# Shaping a minibinder against cell division cycle protein 123

A tryptophan, followed in its loop by a histidine and a lysine, marks this site on the target, cell division cycle protein 123 from Sordariomycetes. The binder has 69 residues and three helices. All structures and binding outcomes here are computed rather than measured.

Target sequence: MKLTEINYREVERALKTPNQTEFNTSFHSAEEAPDLTRPSEAPVSFKRWLPVILSLRNTTSSAPPVQTITLSKSQARLLLKTAEGSIQTGTLNRMYAEDIAEEITPLLQSQLVFPPEGLFLRLAACSPKDGAHLTRGKIAMNTVQEIILRIVTSVRARNALHNSLEAGEETFDLFFLPFDERMSSDQEYRVFCPPGGRRITAVSQYQWHKGWRYGDRHIDLRKEKANTILSGIAAVHKCILEDLDEEDELDKLLLQQGFSFDVFFDAGTEACELVELNGFGVRSSCGSCLFQWVKDREQLYGGTNELEFRVAI

Starting binder: SEEEDQQKADQLEALIDRLAKVYMEDGDALDDEDRDILSYLISALDALRRAGNARADRLYNRVENIFFR

Each mutant is made from the best design so far, the incumbent, and compared with it.

## Mutant 1

What is the predicted effect of S39R, N61Y and E64Q on binding?

Result: Positive. On helix 3, Y61 still meets target F27 and adds packing against target S285 and a hydrogen bond to R38. Q64 trades a salt bridge with target R156 for hydrogen bonding and packing, while R39 on helix 2 loses serine's bond to the target D130 backbone. Tyrosine's reach may help, but no change is isolated. This mutant becomes the incumbent.

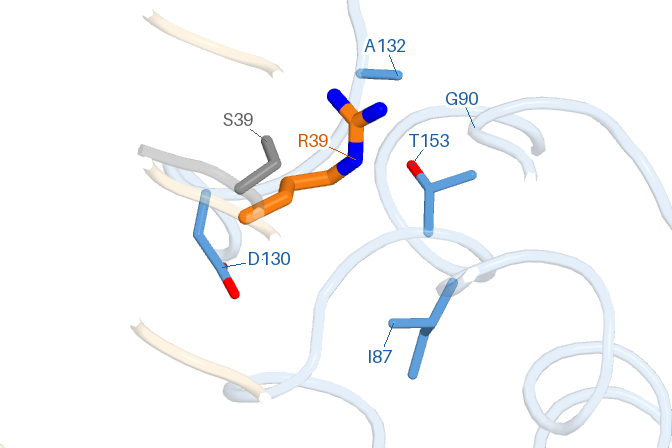
S39R near target I87, G90 and D130, with the old side chain gray, the new one orange and target residues blue. Dashes in these pictures mark polar contacts in a single prediction; the discussion ignores those that don't recur across predictions.

## Mutant 2

Is the D32M, R49W, R58F mutant predicted to bind more strongly than the incumbent?

Result: No, far more weakly. It cannot be placed reliably on the target. In the incumbent, D32 forms a salt bridge with target R136, R49 grazes target N159 and R58 lies against target F27. Losing the salt bridge is one plausible cause.

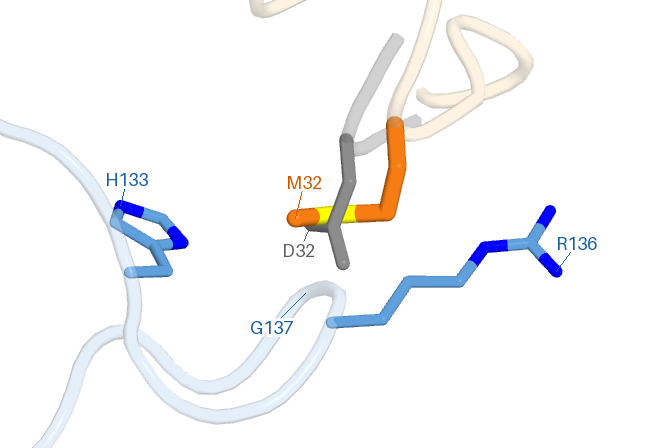
D32M beside target H133, R136 and G137.

## Mutant 3

If the D28N, R39A mutant were built, would it beat the incumbent?

Result: Probably not; it is predicted to fall far short. Binder loop residue D28 had hydrogen-bonded to target S185, Q207 and H209, while R39 made only glancing contacts. With no dependable model of the new complex, either change could be responsible.

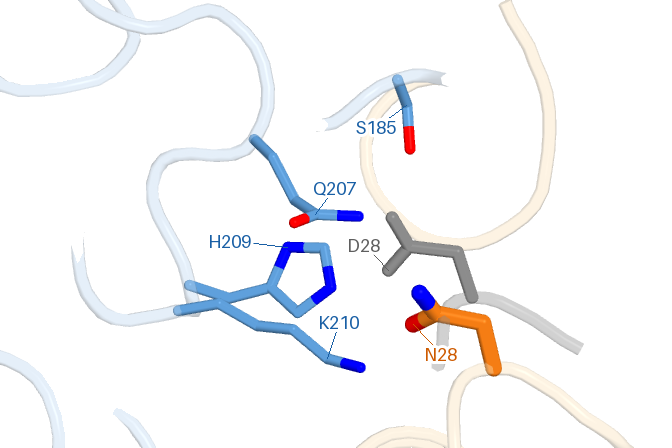
D28N beside target S185, Q207, H209 and K210.

## Mutant 4

Will the target be bound less tightly after D17N and R39V?

Result: Yes, far less tightly, by prediction. On helix 1, N17 still touches target P18 and bonds to N19, where aspartate had bonded to the backbone. V39 skims less of the target than arginine did. Binder D28, R35 and N65 also lose hydrogen bonds, suggesting a wider disturbance than the local differences explain.

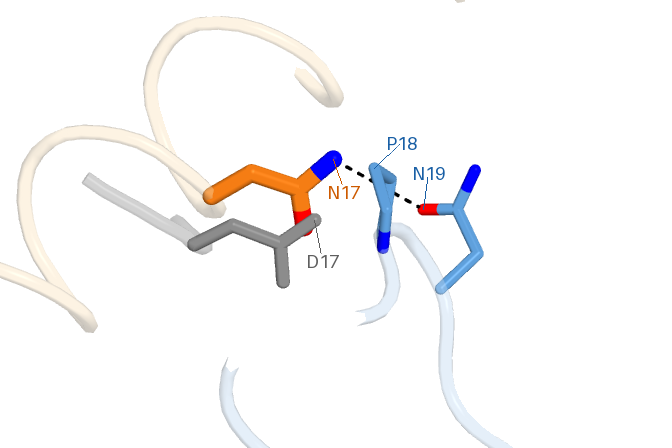
D17N beside target P18 and N19.

## Mutant 5

Would you keep or drop the D46P, R50Q, Y60W mutant?

Result: Drop it; predicted binding suffers badly. No trustworthy bound arrangement emerges. D46 had rested against target V155, paired with R158 and hydrogen-bonded to N159, a residue that binder R50 and Y60 also reached. Proline removes the charge and may distort helix 2, though the other changes could contribute.

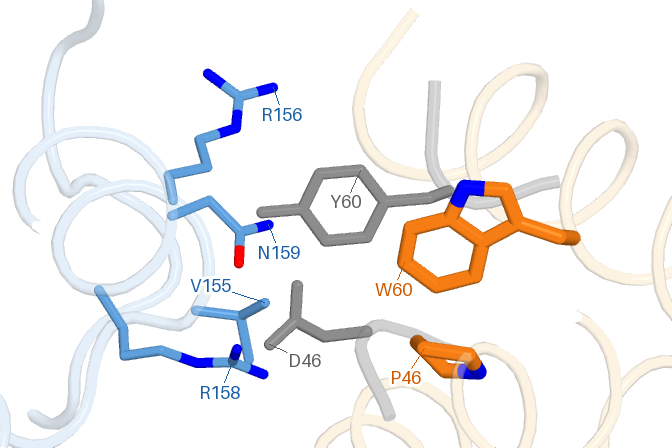
D46P and Y60W near target V155, R156, R158 and N159.

## Mutant 6

Do M24F and S43L damage the interface?

Result: No, they are predicted to benefit binding. F24 on helix 1 lies against target L15 as well as W208 and H209. L43 on helix 2 settles against target I87 and Q88, where serine hardly reached. Larger nonpolar side chains probably cover these patches better. Binder D28 also exchanges some hydrogen bonds for a salt bridge with target K210. Both changes carry forward.

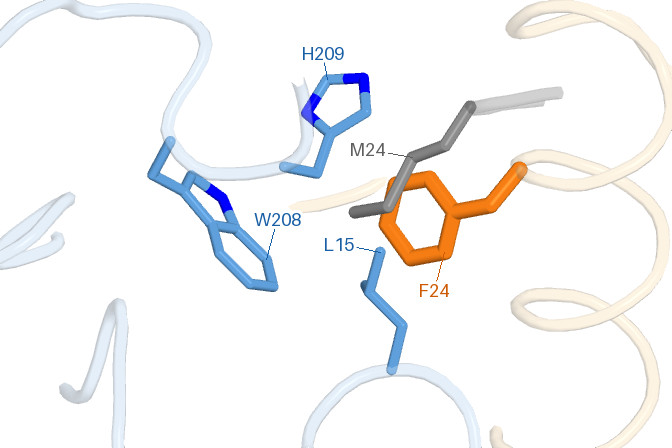
M24F beside target L15, W208 and H209.

## Mutant 7

What is the predicted effect of D28R, D57V and R58L on binding?

Result: Negative. R28 loses aspartate's hold on target H209 and K210, and V57 gives up the salt bridge to target R38. Both V57 and L58 only brush target F27, which their predecessors leaned against. Removing acids that face basic target residues is a likely cost.

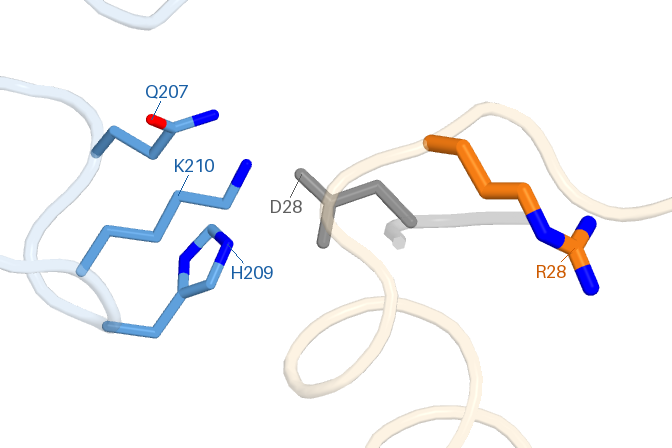
D28R beside target Q207, H209 and K210.

## Mutant 8

Is the R35Q, D46H mutant a stronger binder than the incumbent?

Result: No, it is modelled as weaker. H46 stays against target V155 but loses the polar links to R158 and N159, and Q35 loses arginine's hydrogen bond to target H133. Either loss on helix 2 could matter.

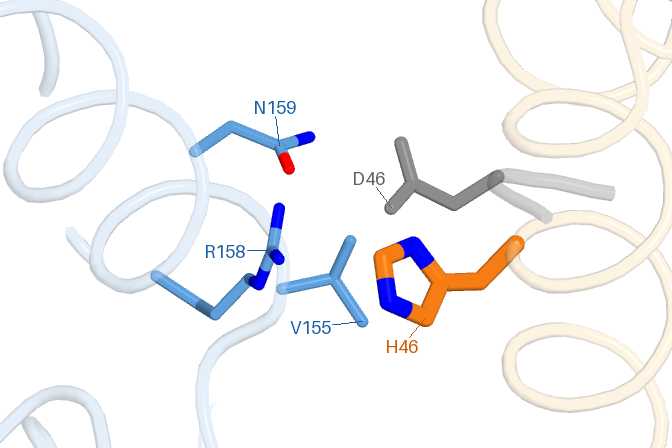
D46H beside target V155, R158 and N159.

## Mutant 9

Would the D32E, Y61H mutant, once built, outbind the incumbent?

Result: Probably not; they are predicted to be even. Binder E32 preserves the salt bridge to target R136, suggesting that either acid serves. H61 loses tyrosine's bond to target R38, but its ring meets target F27 and S285. The incumbent stays.

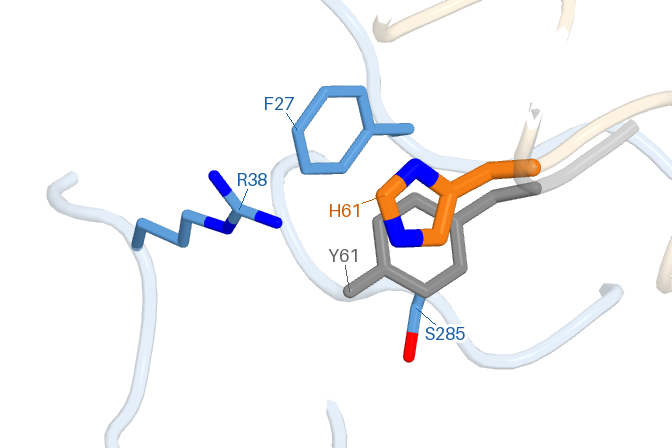
Y61H beside target F27, R38 and S285.

## Mutant 10

Do I42K and R50E loosen the binder's hold?

Result: Yes, the predicted hold is far looser. Both form salt bridges, K42 with target D130 and E50 with target R158. However, K42 gives up isoleucine's packing against target V155 and sits near the positive R156, while E50 loses a hydrogen bond to target N159. The new charge pairs apparently cannot repay these costs.

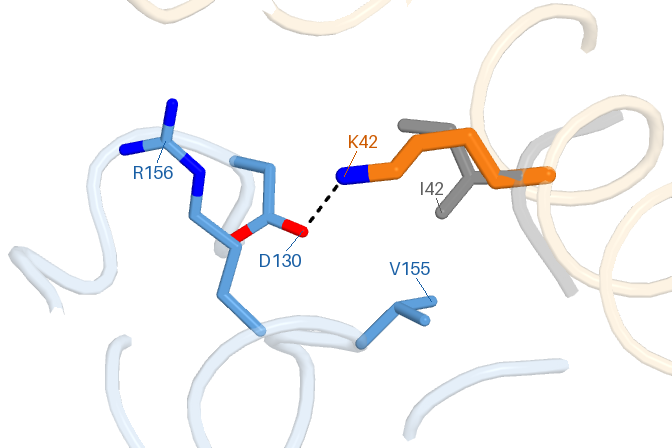
I42K beside target D130, V155 and R156.

## Mutant 11

Should the Y40F, A54G, Y60R mutant be kept or dropped?

Result: Drop it; computed binding suffers. Lacking the hydroxyl, F40 loses both the hydrogen bond to the target Q88 backbone and the packing there. R60 loses tyrosine's light contacts around target V155. Binder position 54 makes no lasting contact either way, though glycine may destabilize helix 3.

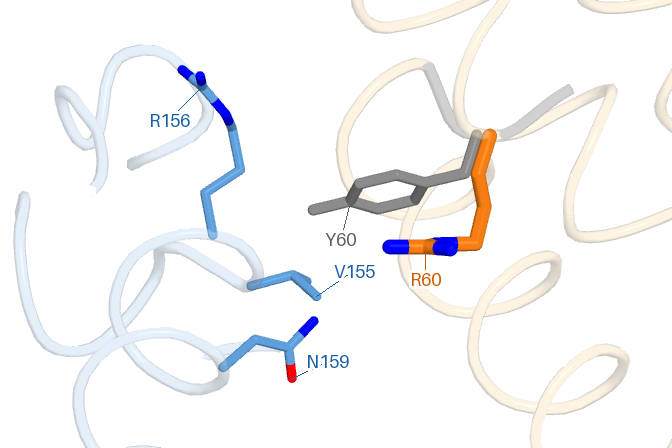
Y60R near target V155, R156 and N159.

## Mutant 12

Do D46F, R50K and Y61R harm the interface?

Result: Yes, binding is expected to suffer greatly. The binder's placement is too uncertain to give new contacts. Phenylalanine cannot replace the polar links from D46 to target R158 and N159, and R61 might repel target R38, tyrosine's former partner. The part played by K50 is unclear.

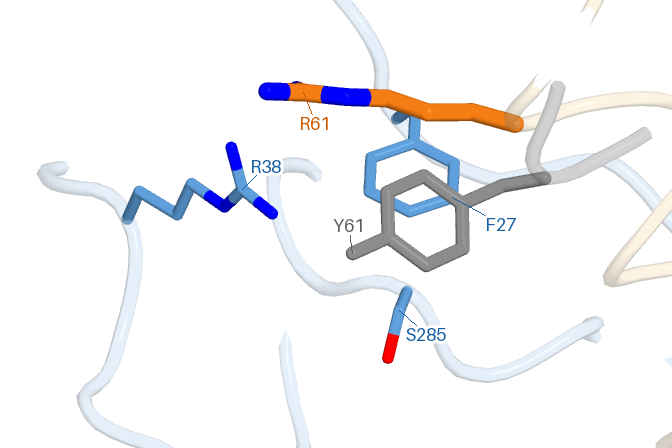
Y61R beside target F27, R38 and S285.

## Mutant 13

What effect are D57E, R58K and R69P predicted to have on binding?

Result: Positive. E57 retains the salt bridge to target R38, K58 gains one to target E32, and both still lie against target F27. At the binder's end, P69 keeps arginine's contacts with target K129 and Y206 and adds a backbone hydrogen bond to the latter. Either addition may help, and all three changes carry forward.

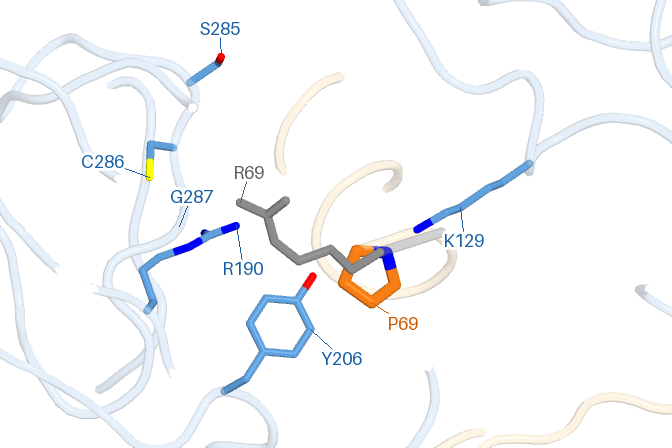
R69P near target K129, R190 and Y206.

## Mutant 14

Does the E13L, D17K, E57D mutant bind more strongly than the incumbent?

Result: No, it is predicted to be weaker. L13 and K17 lose the hydrogen bonds that the acids made to target N19, and binder R62 loses its own. D57 keeps the same partners as glutamate, so the helix 1 changes are the likelier cause.

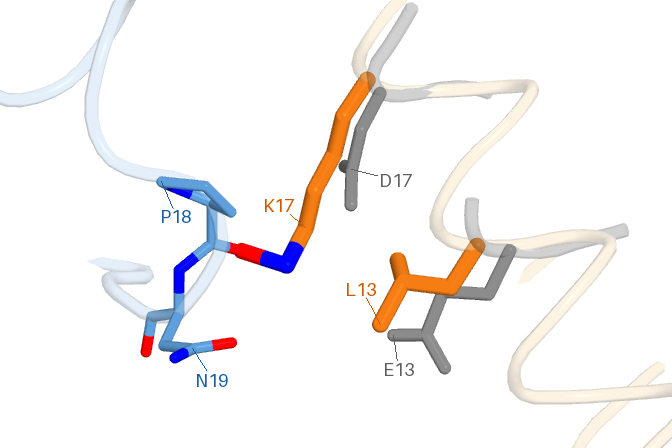
D17K and E13L beside target P18 and N19.

## Mutant 15

If made, would the D46N, R50M, Y61H mutant beat the incumbent?

Result: Probably not; predicted binding is about even. N46 keeps target V155 and the hydrogen bond to N159 but loses the salt bridge with R158. M50 removes a positive charge near that same arginine, which may compensate. H61 preserves tyrosine's packing. The incumbent stays.

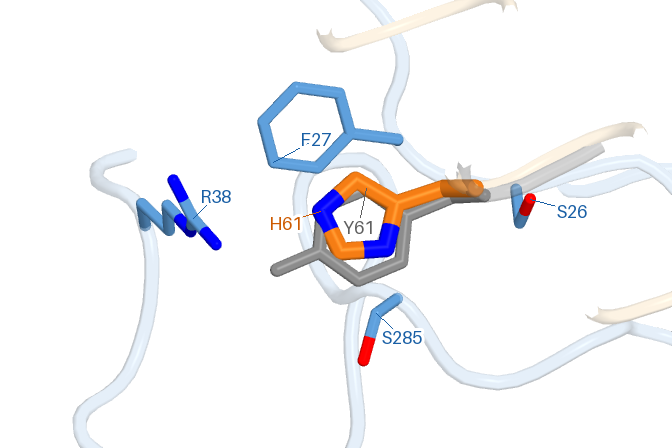
Y61H beside target S26, F27, R38 and S285.

## The final design

Mutant 13 is the best overall and is predicted to bind far better than the start. It carries M24F, S39R, S43L, D57E, R58K, N61Y, E64Q and R69P.

Final binder: SEEEDQQKADQLEALIDRLAKVYFEDGDALDDEDRDILRYLILALDALRRAGNARAEKLYYRVQNIFFP

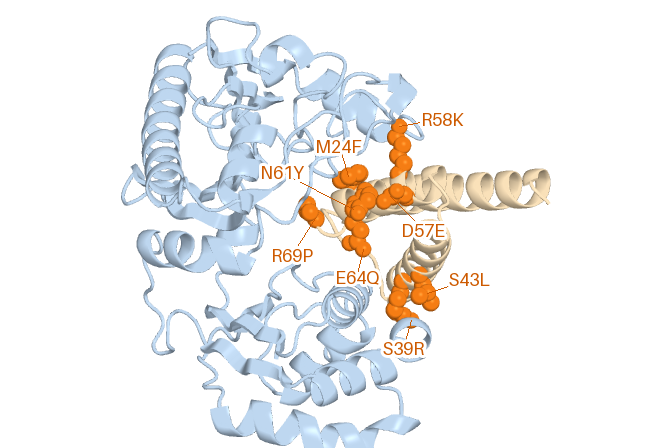
The final complex, with the target pale blue, the binder pale orange and side chains that differ from the start as orange spheres.

## What this target wants

Because the changes come in groups, preferences at single positions are inferences. The predictions favor nonpolar packing from binder F24 against target L15 and W208, I42 against target V155, and L43 against target I87. A ring at binder position 61, tyrosine or histidine, suits target F27 and S285.

They also favor acids at binder positions 28, 32 and 57, facing target K210, R136 and R38, and lysine at 58, facing target E32. Binder position 46 does best with a compact polar side chain that bonds to target N159: aspartate, or asparagine in the company of M50 and H61. Further hydrogen bonds run from E13 and D17 to target N19, from R39 and Y40 to the backbone around target Q88, from Q64 to target R156, and from the P69 backbone to target Y206.

The predictions disfavor mutants that strip the acids from binder positions 17, 28 or 32, shorten R39, remove the Y40 hydroxyl, or put proline or a ring at 46. They also disfavor positive charge at binder positions 42, 60 or 61, close to the target's arginines, even when a new salt bridge comes with it.